Scientist: How does a nanobody grip a surface where acidic side chains, which are costly to strip of water, lie among exposed hydrophobic ones? That is the problem posed by this site on a DUF3887 domain-containing protein from Rhodobacterales.

The target sequence is: MSRILVFLACTLFPGVLHAEIPLFKTHQDYVDFVDSKVMSRDFIPLIKQLGGDDEYTDAQLKSTNAQLLNVMPFDFTGTELIKNVRLSASFTQEMRVFWNAKSSYVYFYSLLHHREDGVVVLKFNLNTNSDKIFEKF

The starting nanobody is: QVQLVESGGGLVRPGGSLRLSCAASGSTVSTYYMGWYRQAPGKQRELVARIFSSGATFYADSVKGRFTISRDNAKNAVYLQMNSLKPEDTAVYYCNAQNTGYYRTEYWGQGTQVTVSS

In silico complex, binder last:
């Protein structure tokens, strides 16, 4: 039964508001990054880029990566945006799905701020249980 | 609509090289994810390589280090350089163009045969 997994979230906290939040020049750059990293199961760079500095130790990243690879033993070959909610003129929530020929599925949630200078990822989550992602909307 | 035409397939000995080309027409494909798939007789079609609109790439494990995908947006074209070819690379190779937005759009070429045999 282990379909849960992995709640990797990067959120803004008052105590660290000077933090360097990841910024992508365009929404397409953000999507390309996520698609390429999830589809190749390259989770350490994914988490580091989306989570920002000092969010995780190397040991935490390696442990999380091992857990993700164990649950998802094959790369993904398909992807699609399946939910896009506009919260305001410049804030959106997105859900992307990834799949492969072995019928494995993983779902990716993000909360995005579309600024004049790029796209900021405020929150993200990866989970094989779609209900855990849908409930974030 | 996008039309995709592959070329460059053929017969080559093990260890040889081929360069596949995919010419796109009808619309510009610079914002599409472009890919090469292959299908050997009796097998399912499989993704070999993909190039994202940003230029990032993906390769199947069976071809990493031997194949290189590239795109030339000015020519509306995509290429697959195949080096160190093996008999197991024998297949029909298909060019694919897609976006992954809210309503996925996908186009396929007719394929080009690659045969690696002594």
């Amino acid at each position: 039964m282990s379909r849960i997994l992995v709640f990797l979230a990067c959120t803004l906290f008052p105590g660290v508001l000077h933090a360097e939040i990841p910024l992508f020049k365009t929404h397409q750059d953000y999507v390309d990054f996520v698609d390429s990293k999830v589809m190749s199961r390259d989770f350490i760079p994914l988490i580091k880029q989306l989570g920002g500095d000092d969010e995780y130790t190397d040991a935490q990243l390696k442990s999380t990566n091992a857990q993700l690879l164990n649950v998802m033993p094959f790369d993904f070959t398909g992807t699609e945006l399946i939910k896009n909610v506009r919260l305001s003129a410049s804030f959106t929530q997105e859900m992307r799905v990834f799949w492969n020929a072995k019928s494995s599925y993983v779902y990716f949630y993000s909360l995005l701020h579309h600024r004049e200078d790029g796209v900021v990822v405020l929150k993200f989550n990866l989970n094989t249980n779609s209900d855990k992602i849908f409930e974030k909307f | 609509q996008v039309q995709l035409v592959e070329s460059g397939g053929g017969l080559v000995r093990p260890g040889g090289s081929l360069r596949l080309s995919c010419a796109a027409s009808g619309s510009t494909v610079s914002t599409y994810y472009m890919g090469w798939y292959r299908q050997a007789p009796g097998k399912q079609r499989e993704l070999v390589a993909r190039i994202f609109s940003s230029g990032a790439t993906f390769y199947a494990d069976s071809v990493k280090g031997r194949f290189t995908i590239s795109r030339d947006n000015a020519k509306n074209a995509v290429y697959l350089q195949m080096n160190s070819l093996k008999p197991e690379d024998t297949a029909v190779y298909y060019c694919n163009a897609q976006n992954t937005g809210y309503y996925r759009t996908e186009y396929w070429g007719q394929g080009t045969q690659v045969t690696v045999s002594s």

Colleague: Every structure and outcome here is computed, not measured. Numbering runs sequentially along each chain rather than by an antibody scheme. Initially, the binder's CDR1 and CDR2 loops meet a target helix carrying D32, D35, S36 and M39, while CDR3 lies along the strand around target L81.

Scientist: For the first step, does Y33→P + F58→Y loosen the binder's hold?

Colleague: Yes, the predicted hold weakens. Binder Y33 in CDR1 hydrogen-bonds to target D32 and D35, and F58 in CDR2 rests against target S40 and D75. The variant has no reliable placement. Proline cannot make those hydrogen bonds, but either mutation could be responsible. The start remains the running best.

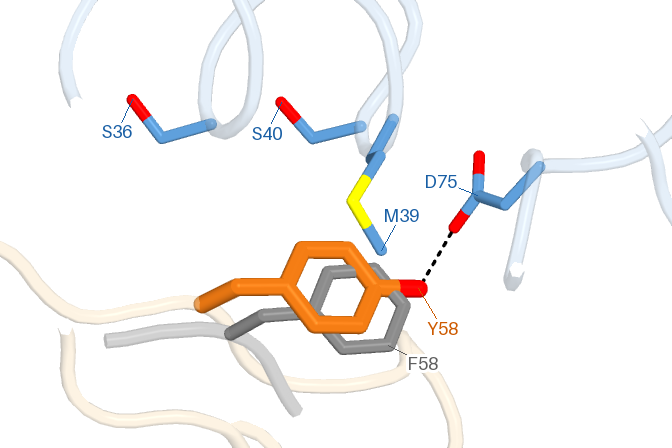
Binder F58→Y, with the old side chain gray, the new one orange, and target S36, M39, S40 and D75 blue. The close-ups each come from a single predicted structure, whose polar contacts are dashed; the text follows the consensus of the predictions, so the two can differ.

Scientist: Is S53→T + S54→K an improvement or a regression?

Colleague: A predicted improvement, and both are carried forward. These CDR2 serines each hydrogen-bond to target D32 through side chain and backbone. T53 keeps both bonds and adds one to target Q28. K54 keeps the backbone bond and forms a salt bridge with target D29, a plausible benefit on an acidic helix. Binder T100 also switches its hydrogen bond from target R96 to Q28.

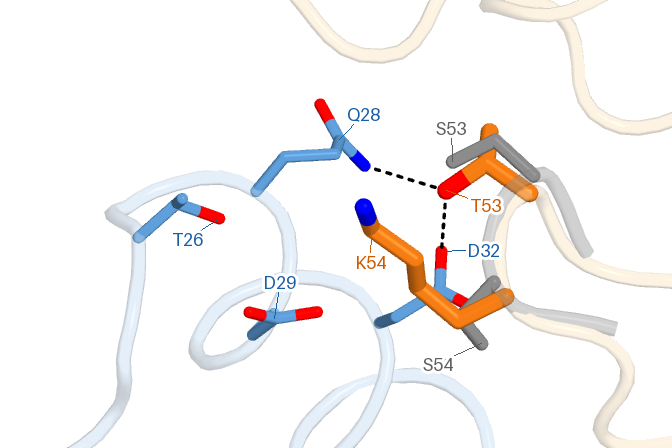
Binder S53→T + S54→K beside target T26, Q28, D29 and D32.

Scientist: What is your verdict on F52→R + Y103→H: a help, a hindrance, or neither?

Colleague: A large hindrance to predicted binding. F52 in CDR2 lies across target D32, D35, S36 and M39, whereas Y103 in CDR3 only grazes target E80. No dependable complex emerges. I suspect arginine cannot replace the ring's broad packing, even with acids nearby, though the pair leaves that unproven.

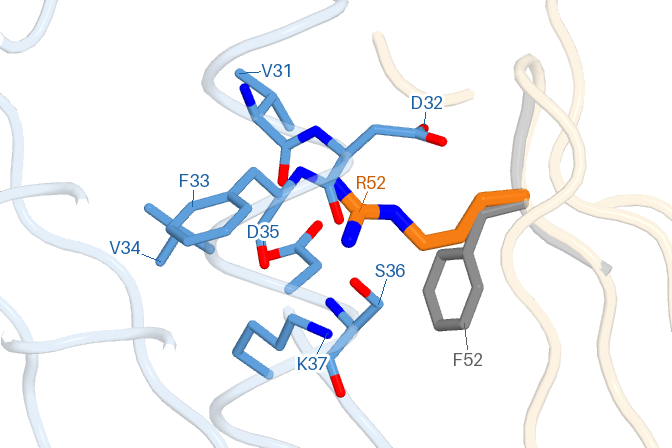
Binder F52→R, laid onto the earlier design's pose, with target residues V31 through K37.

Scientist: Which way does Y33→F + Y102→F shift affinity?

Colleague: Sharply downward, in the prediction. Each mutation removes only a hydroxyl. Binder Y33 hydrogen-bonds to target D35, and Y102 in CDR3 lies along target L81 through N84. Losing the bond to the aspartate is a plausible cause, but the variant's placement is too uncertain to tell.

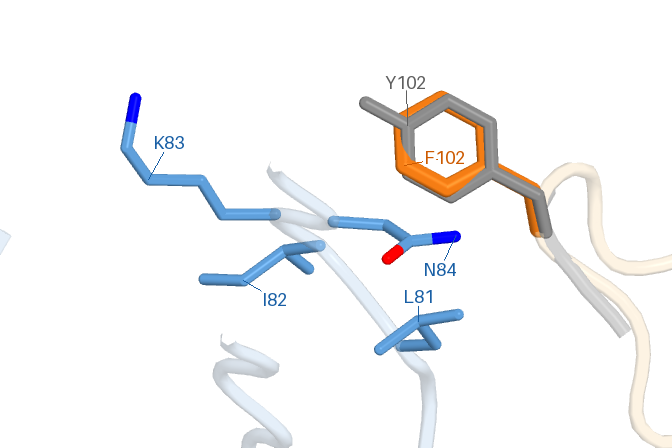
Binder Y102→F beside target L81, I82, K83 and N84.

Scientist: Does A56→L + E106→D bring a gain in affinity?

Colleague: Yes, a large predicted gain, making this the running best. A56 in CDR2 scarcely reaches target S36, while the longer leucine settles against both D32 and S36. Binder F58 also gains contact with target M39. Position 106 in CDR3 has no persistent contact before or after, so fuller packing on the helix is the likelier explanation.

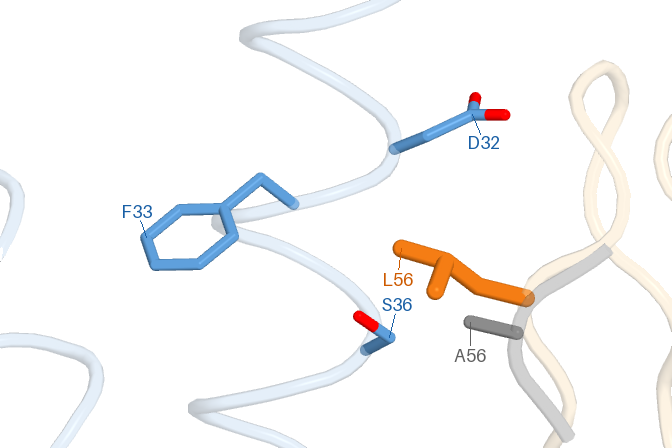
Binder A56→L beside target D32, F33 and S36.

Scientist: Does T53→S + F58→S help or hurt?

Colleague: It hurts predicted binding badly. Binder S53 still hydrogen-bonds to target D32 and trades packing on Q28 for a hydrogen bond. But where binder F58 covers target M39, S40 and D75, serine merely brushes S40. The binder also loses K54's salt bridge and framework L47's contact with target T77, suggesting that the ring helps seat the wider interface.

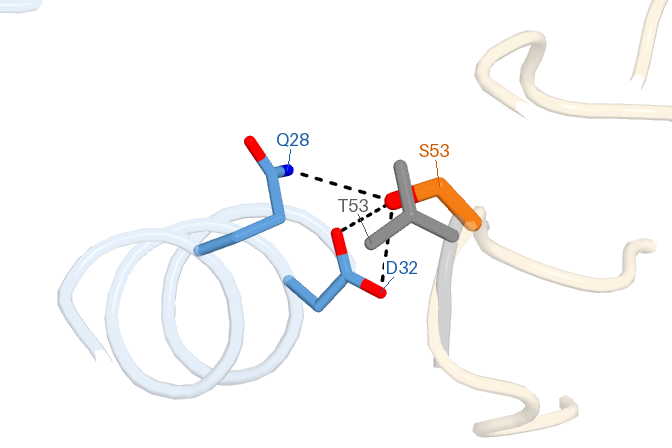
Binder T53→S beside target Q28 and D32.

Scientist: Does F58→Y + Y102→Q reduce the hold on the target?

Colleague: No, the predicted hold is about the same, and the running best stays. Binder Y58 preserves the ring's packing and adds a hydrogen bond to target D75. Binder Q102 keeps contact with target L81 but gives up I82 and K83. Both mutations may be tolerated, or a gain may offset a loss.

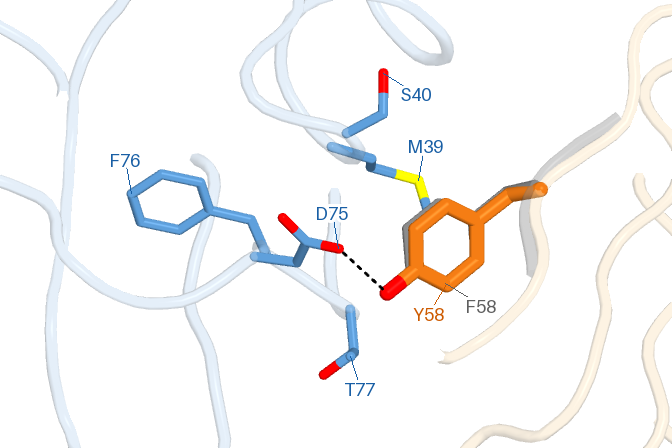
Binder F58→Y beside target M39, S40, D75, F76 and T77.

Scientist: Is Y33→D + F58→I an advance or a regression from the running best?

Colleague: A large predicted regression, with no trustworthy bound arrangement. Aspartate at binder position 33 would replace a hydrogen-bond donor to target D35 with a like charge. Isoleucine at 58 stays hydrophobic but lacks the flat face that meets target M39, S40 and D75. Either could matter.

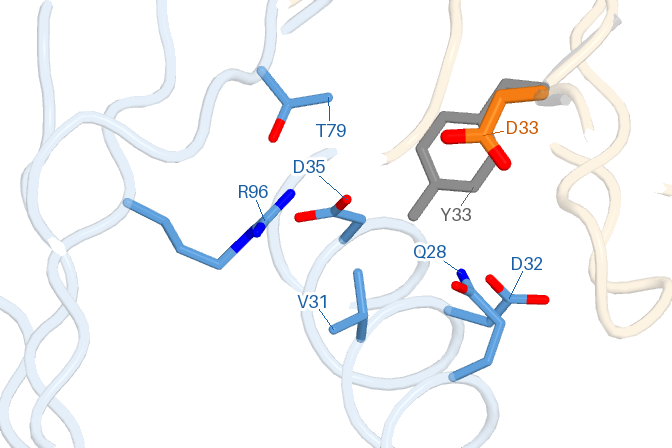
Binder Y33→D, laid onto the earlier design's pose, near target D32, D35, T79 and R96.

Scientist: How do you judge Y102→F + R104→S: help, hindrance, or neither?

Colleague: A severe hindrance, as modelled. R104 in CDR3 hydrogen-bonds to the backbone of target T79 and leans on E80 and W99. Serine probably cannot span that distance, while binder F102 at least retains a ring for target L81 through K83. That is inference, since the variant cannot be placed reliably.

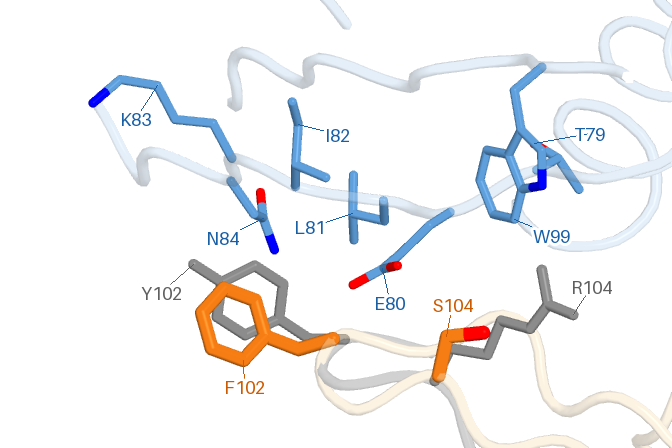
Binder Y102→F + R104→S beside target T79 through N84 and W99.

Scientist: In which direction does G101→K + Y102→I + R104→N move affinity?

Colleague: Downward, with a large drop expected. Binder G101 only skims target L81, and lysine adds little. I102 and N104 make glancing contacts where tyrosine and arginine lie against the target strand, and the bond to target T79 disappears. Binder K54's salt bridge goes too, so these CDR3 changes may unsettle CDR2.

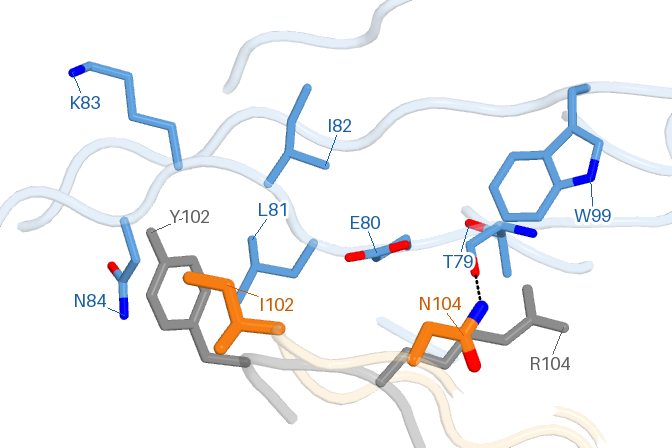
Binder Y102→I + R104→N beside target T79 through N84 and W99.

Scientist: Is Q98→S + T100→Q a gain-of-affinity pair?

Colleague: No, computed affinity falls steeply. In CDR3, shortening Q98 removes a faint contact with target T79. Binder Q100 loses threonine's hydrogen bond to target Q28 and only brushes D35, T79 and R96. Binder R50 also slips off target M39. Threonine's compact shape may position its hydroxyl in a way glutamine cannot mimic.

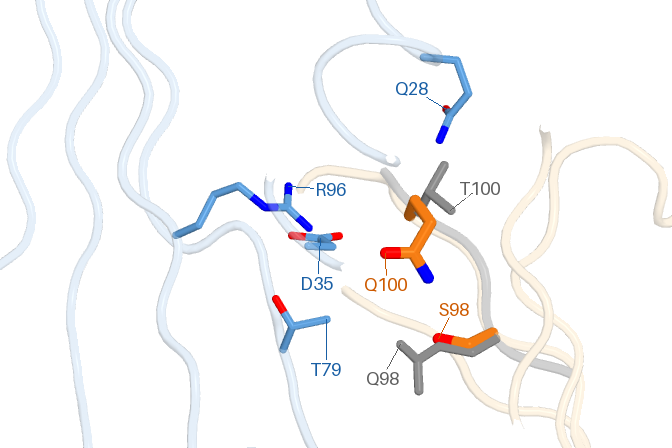
Binder Q98→S + T100→Q beside target Q28, D35, T79 and R96.

Scientist: Does Y33→E + T100→S + Y102→E help or hurt?

Colleague: It hurts greatly in the prediction, which finds no convincing complex. Binder S100 could in principle keep the bond to target Q28. The glutamates, however, remove the rings that meet target D35 and L81 through K83, and their negative charge probably suits this acidic site poorly.

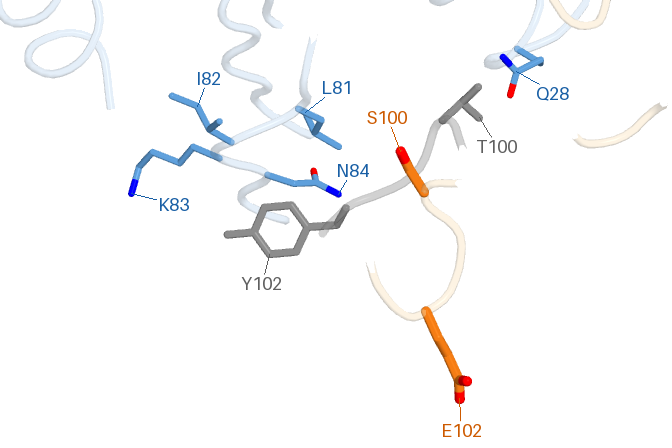
Binder T100→S + Y102→E, laid onto the earlier design's pose, with target Q28 and L81 through N84.

Scientist: Does T53→S + L56→F + T100→A weaken the hold?

Colleague: Yes, the modelled hold is much weaker. Binder S53 bonds to target Q28 and D32, and F56 adds contact with target F33, but A100 cannot keep threonine's bond to Q28. Binder R50 and F58 lose target M39, and binder F52 loses target D32. The bulkier ring may displace its neighbours, although this step does not isolate it.

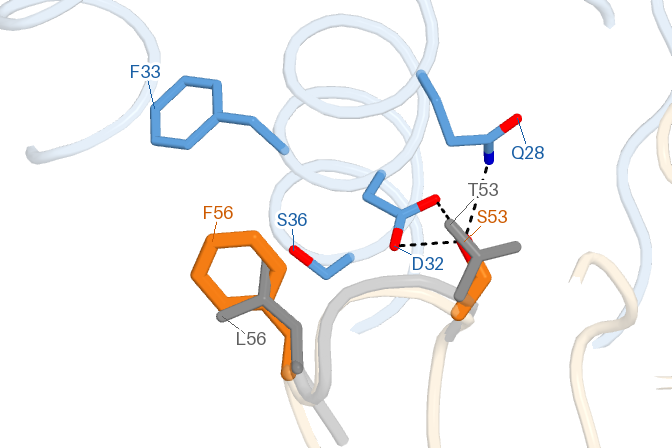
Binder T53→S + L56→F beside target Q28, D32, F33 and S36.

Scientist: Is Y33→N + Y103→W an improvement or a regression?

Colleague: A large regression in predicted binding, leaving the placement uncertain. Binder Y103 has no lasting contact to lose, though tryptophan could disturb CDR3. Asparagine at binder position 33 can donate hydrogen bonds, but is probably too short to reproduce tyrosine's bond and packing with target D35.

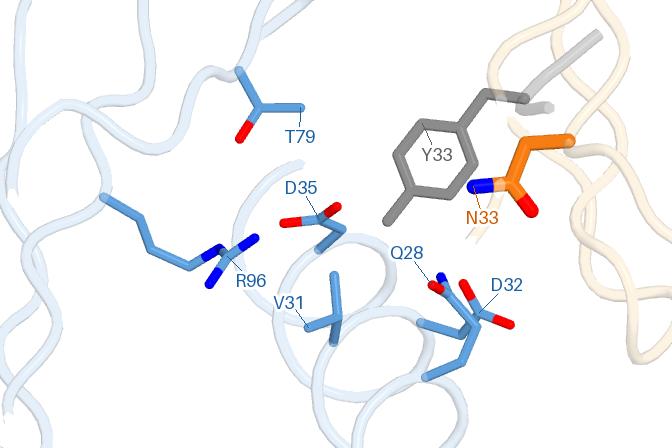
Binder Y33→N near target Q28, V31, D32, D35, T79 and R96.

Scientist: What is your verdict on V29→I + R50→L + N99→T?

Colleague: A help to predicted binding, and all three are kept. R50 in CDR2 touches target M39 and hydrogen-bonds to the backbone of T77. Leucine keeps only the methionine contact, and binder R104 loses target W99. Binder positions 29 in CDR1 and 99 in CDR3 make no consistent contact either way. The contacts do not explain the gain, though leucine may be cheaper to bury than arginine.

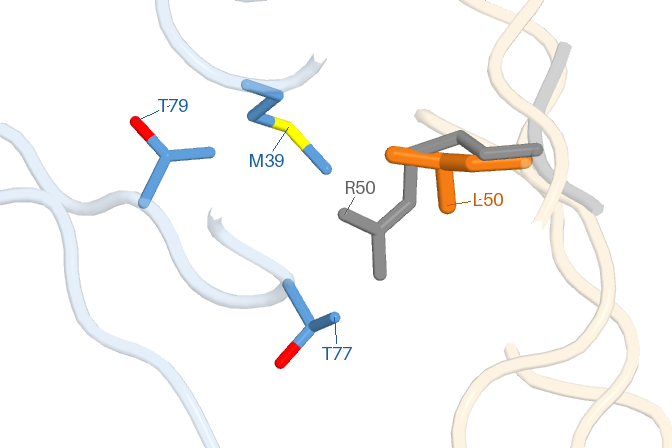
Binder R50→L beside target M39, T77 and T79.

Scientist: Which design is best overall?

Colleague: The one carrying V29→I + R50→L + S53→T + S54→K + A56→L + N99→T + E106→D. It is predicted to bind far better than the start, with a confidently modelled interface.

Its sequence is: QVQLVESGGGLVRPGGSLRLSCAASGSTISTYYMGWYRQAPGKQRELVALIFTKGLTFYADSVKGRFTISRDNAKNAVYLQMNSLKPEDTAVYYCNAQTTGYYRTDYWGQGTQVTVSS

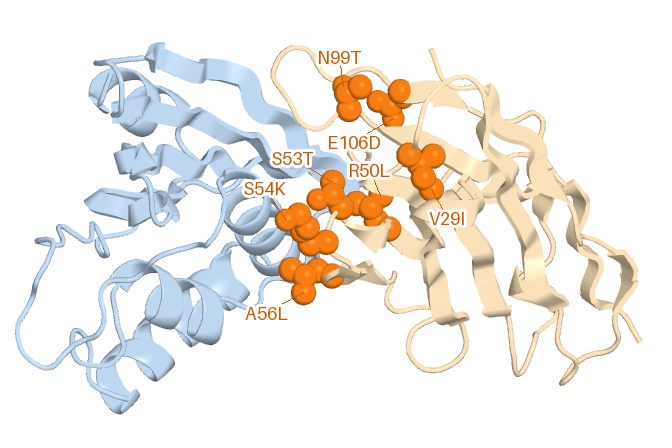
The whole final complex, with the target pale blue, the binder pale orange, and side chains that differ from the start as orange spheres.

Scientist: So what does this target want from a binder?

Colleague: Along the helix, the predictions favor hydrogen-bond donors and a positive charge: binder Y33 for target D32 and D35, T53 for D32, K54 for D29, and T100 for Q28. Around these they favor hydrophobic packing from binder L50, F52 and L56, plus an aromatic ring at 58 over target M39. On the strand, they favor binder R104 reaching the backbone of target T79 and Y102 lying along L81 through K83, although glutamine at 102 is tolerated alongside Y58.

Because the mutations come in groups, each preference is an inference. Still, the predictions argue against replacing binder Y33, F52 or T100, removing the ring at 58, shortening R104, or bringing new acidic side chains up to the target's aspartates.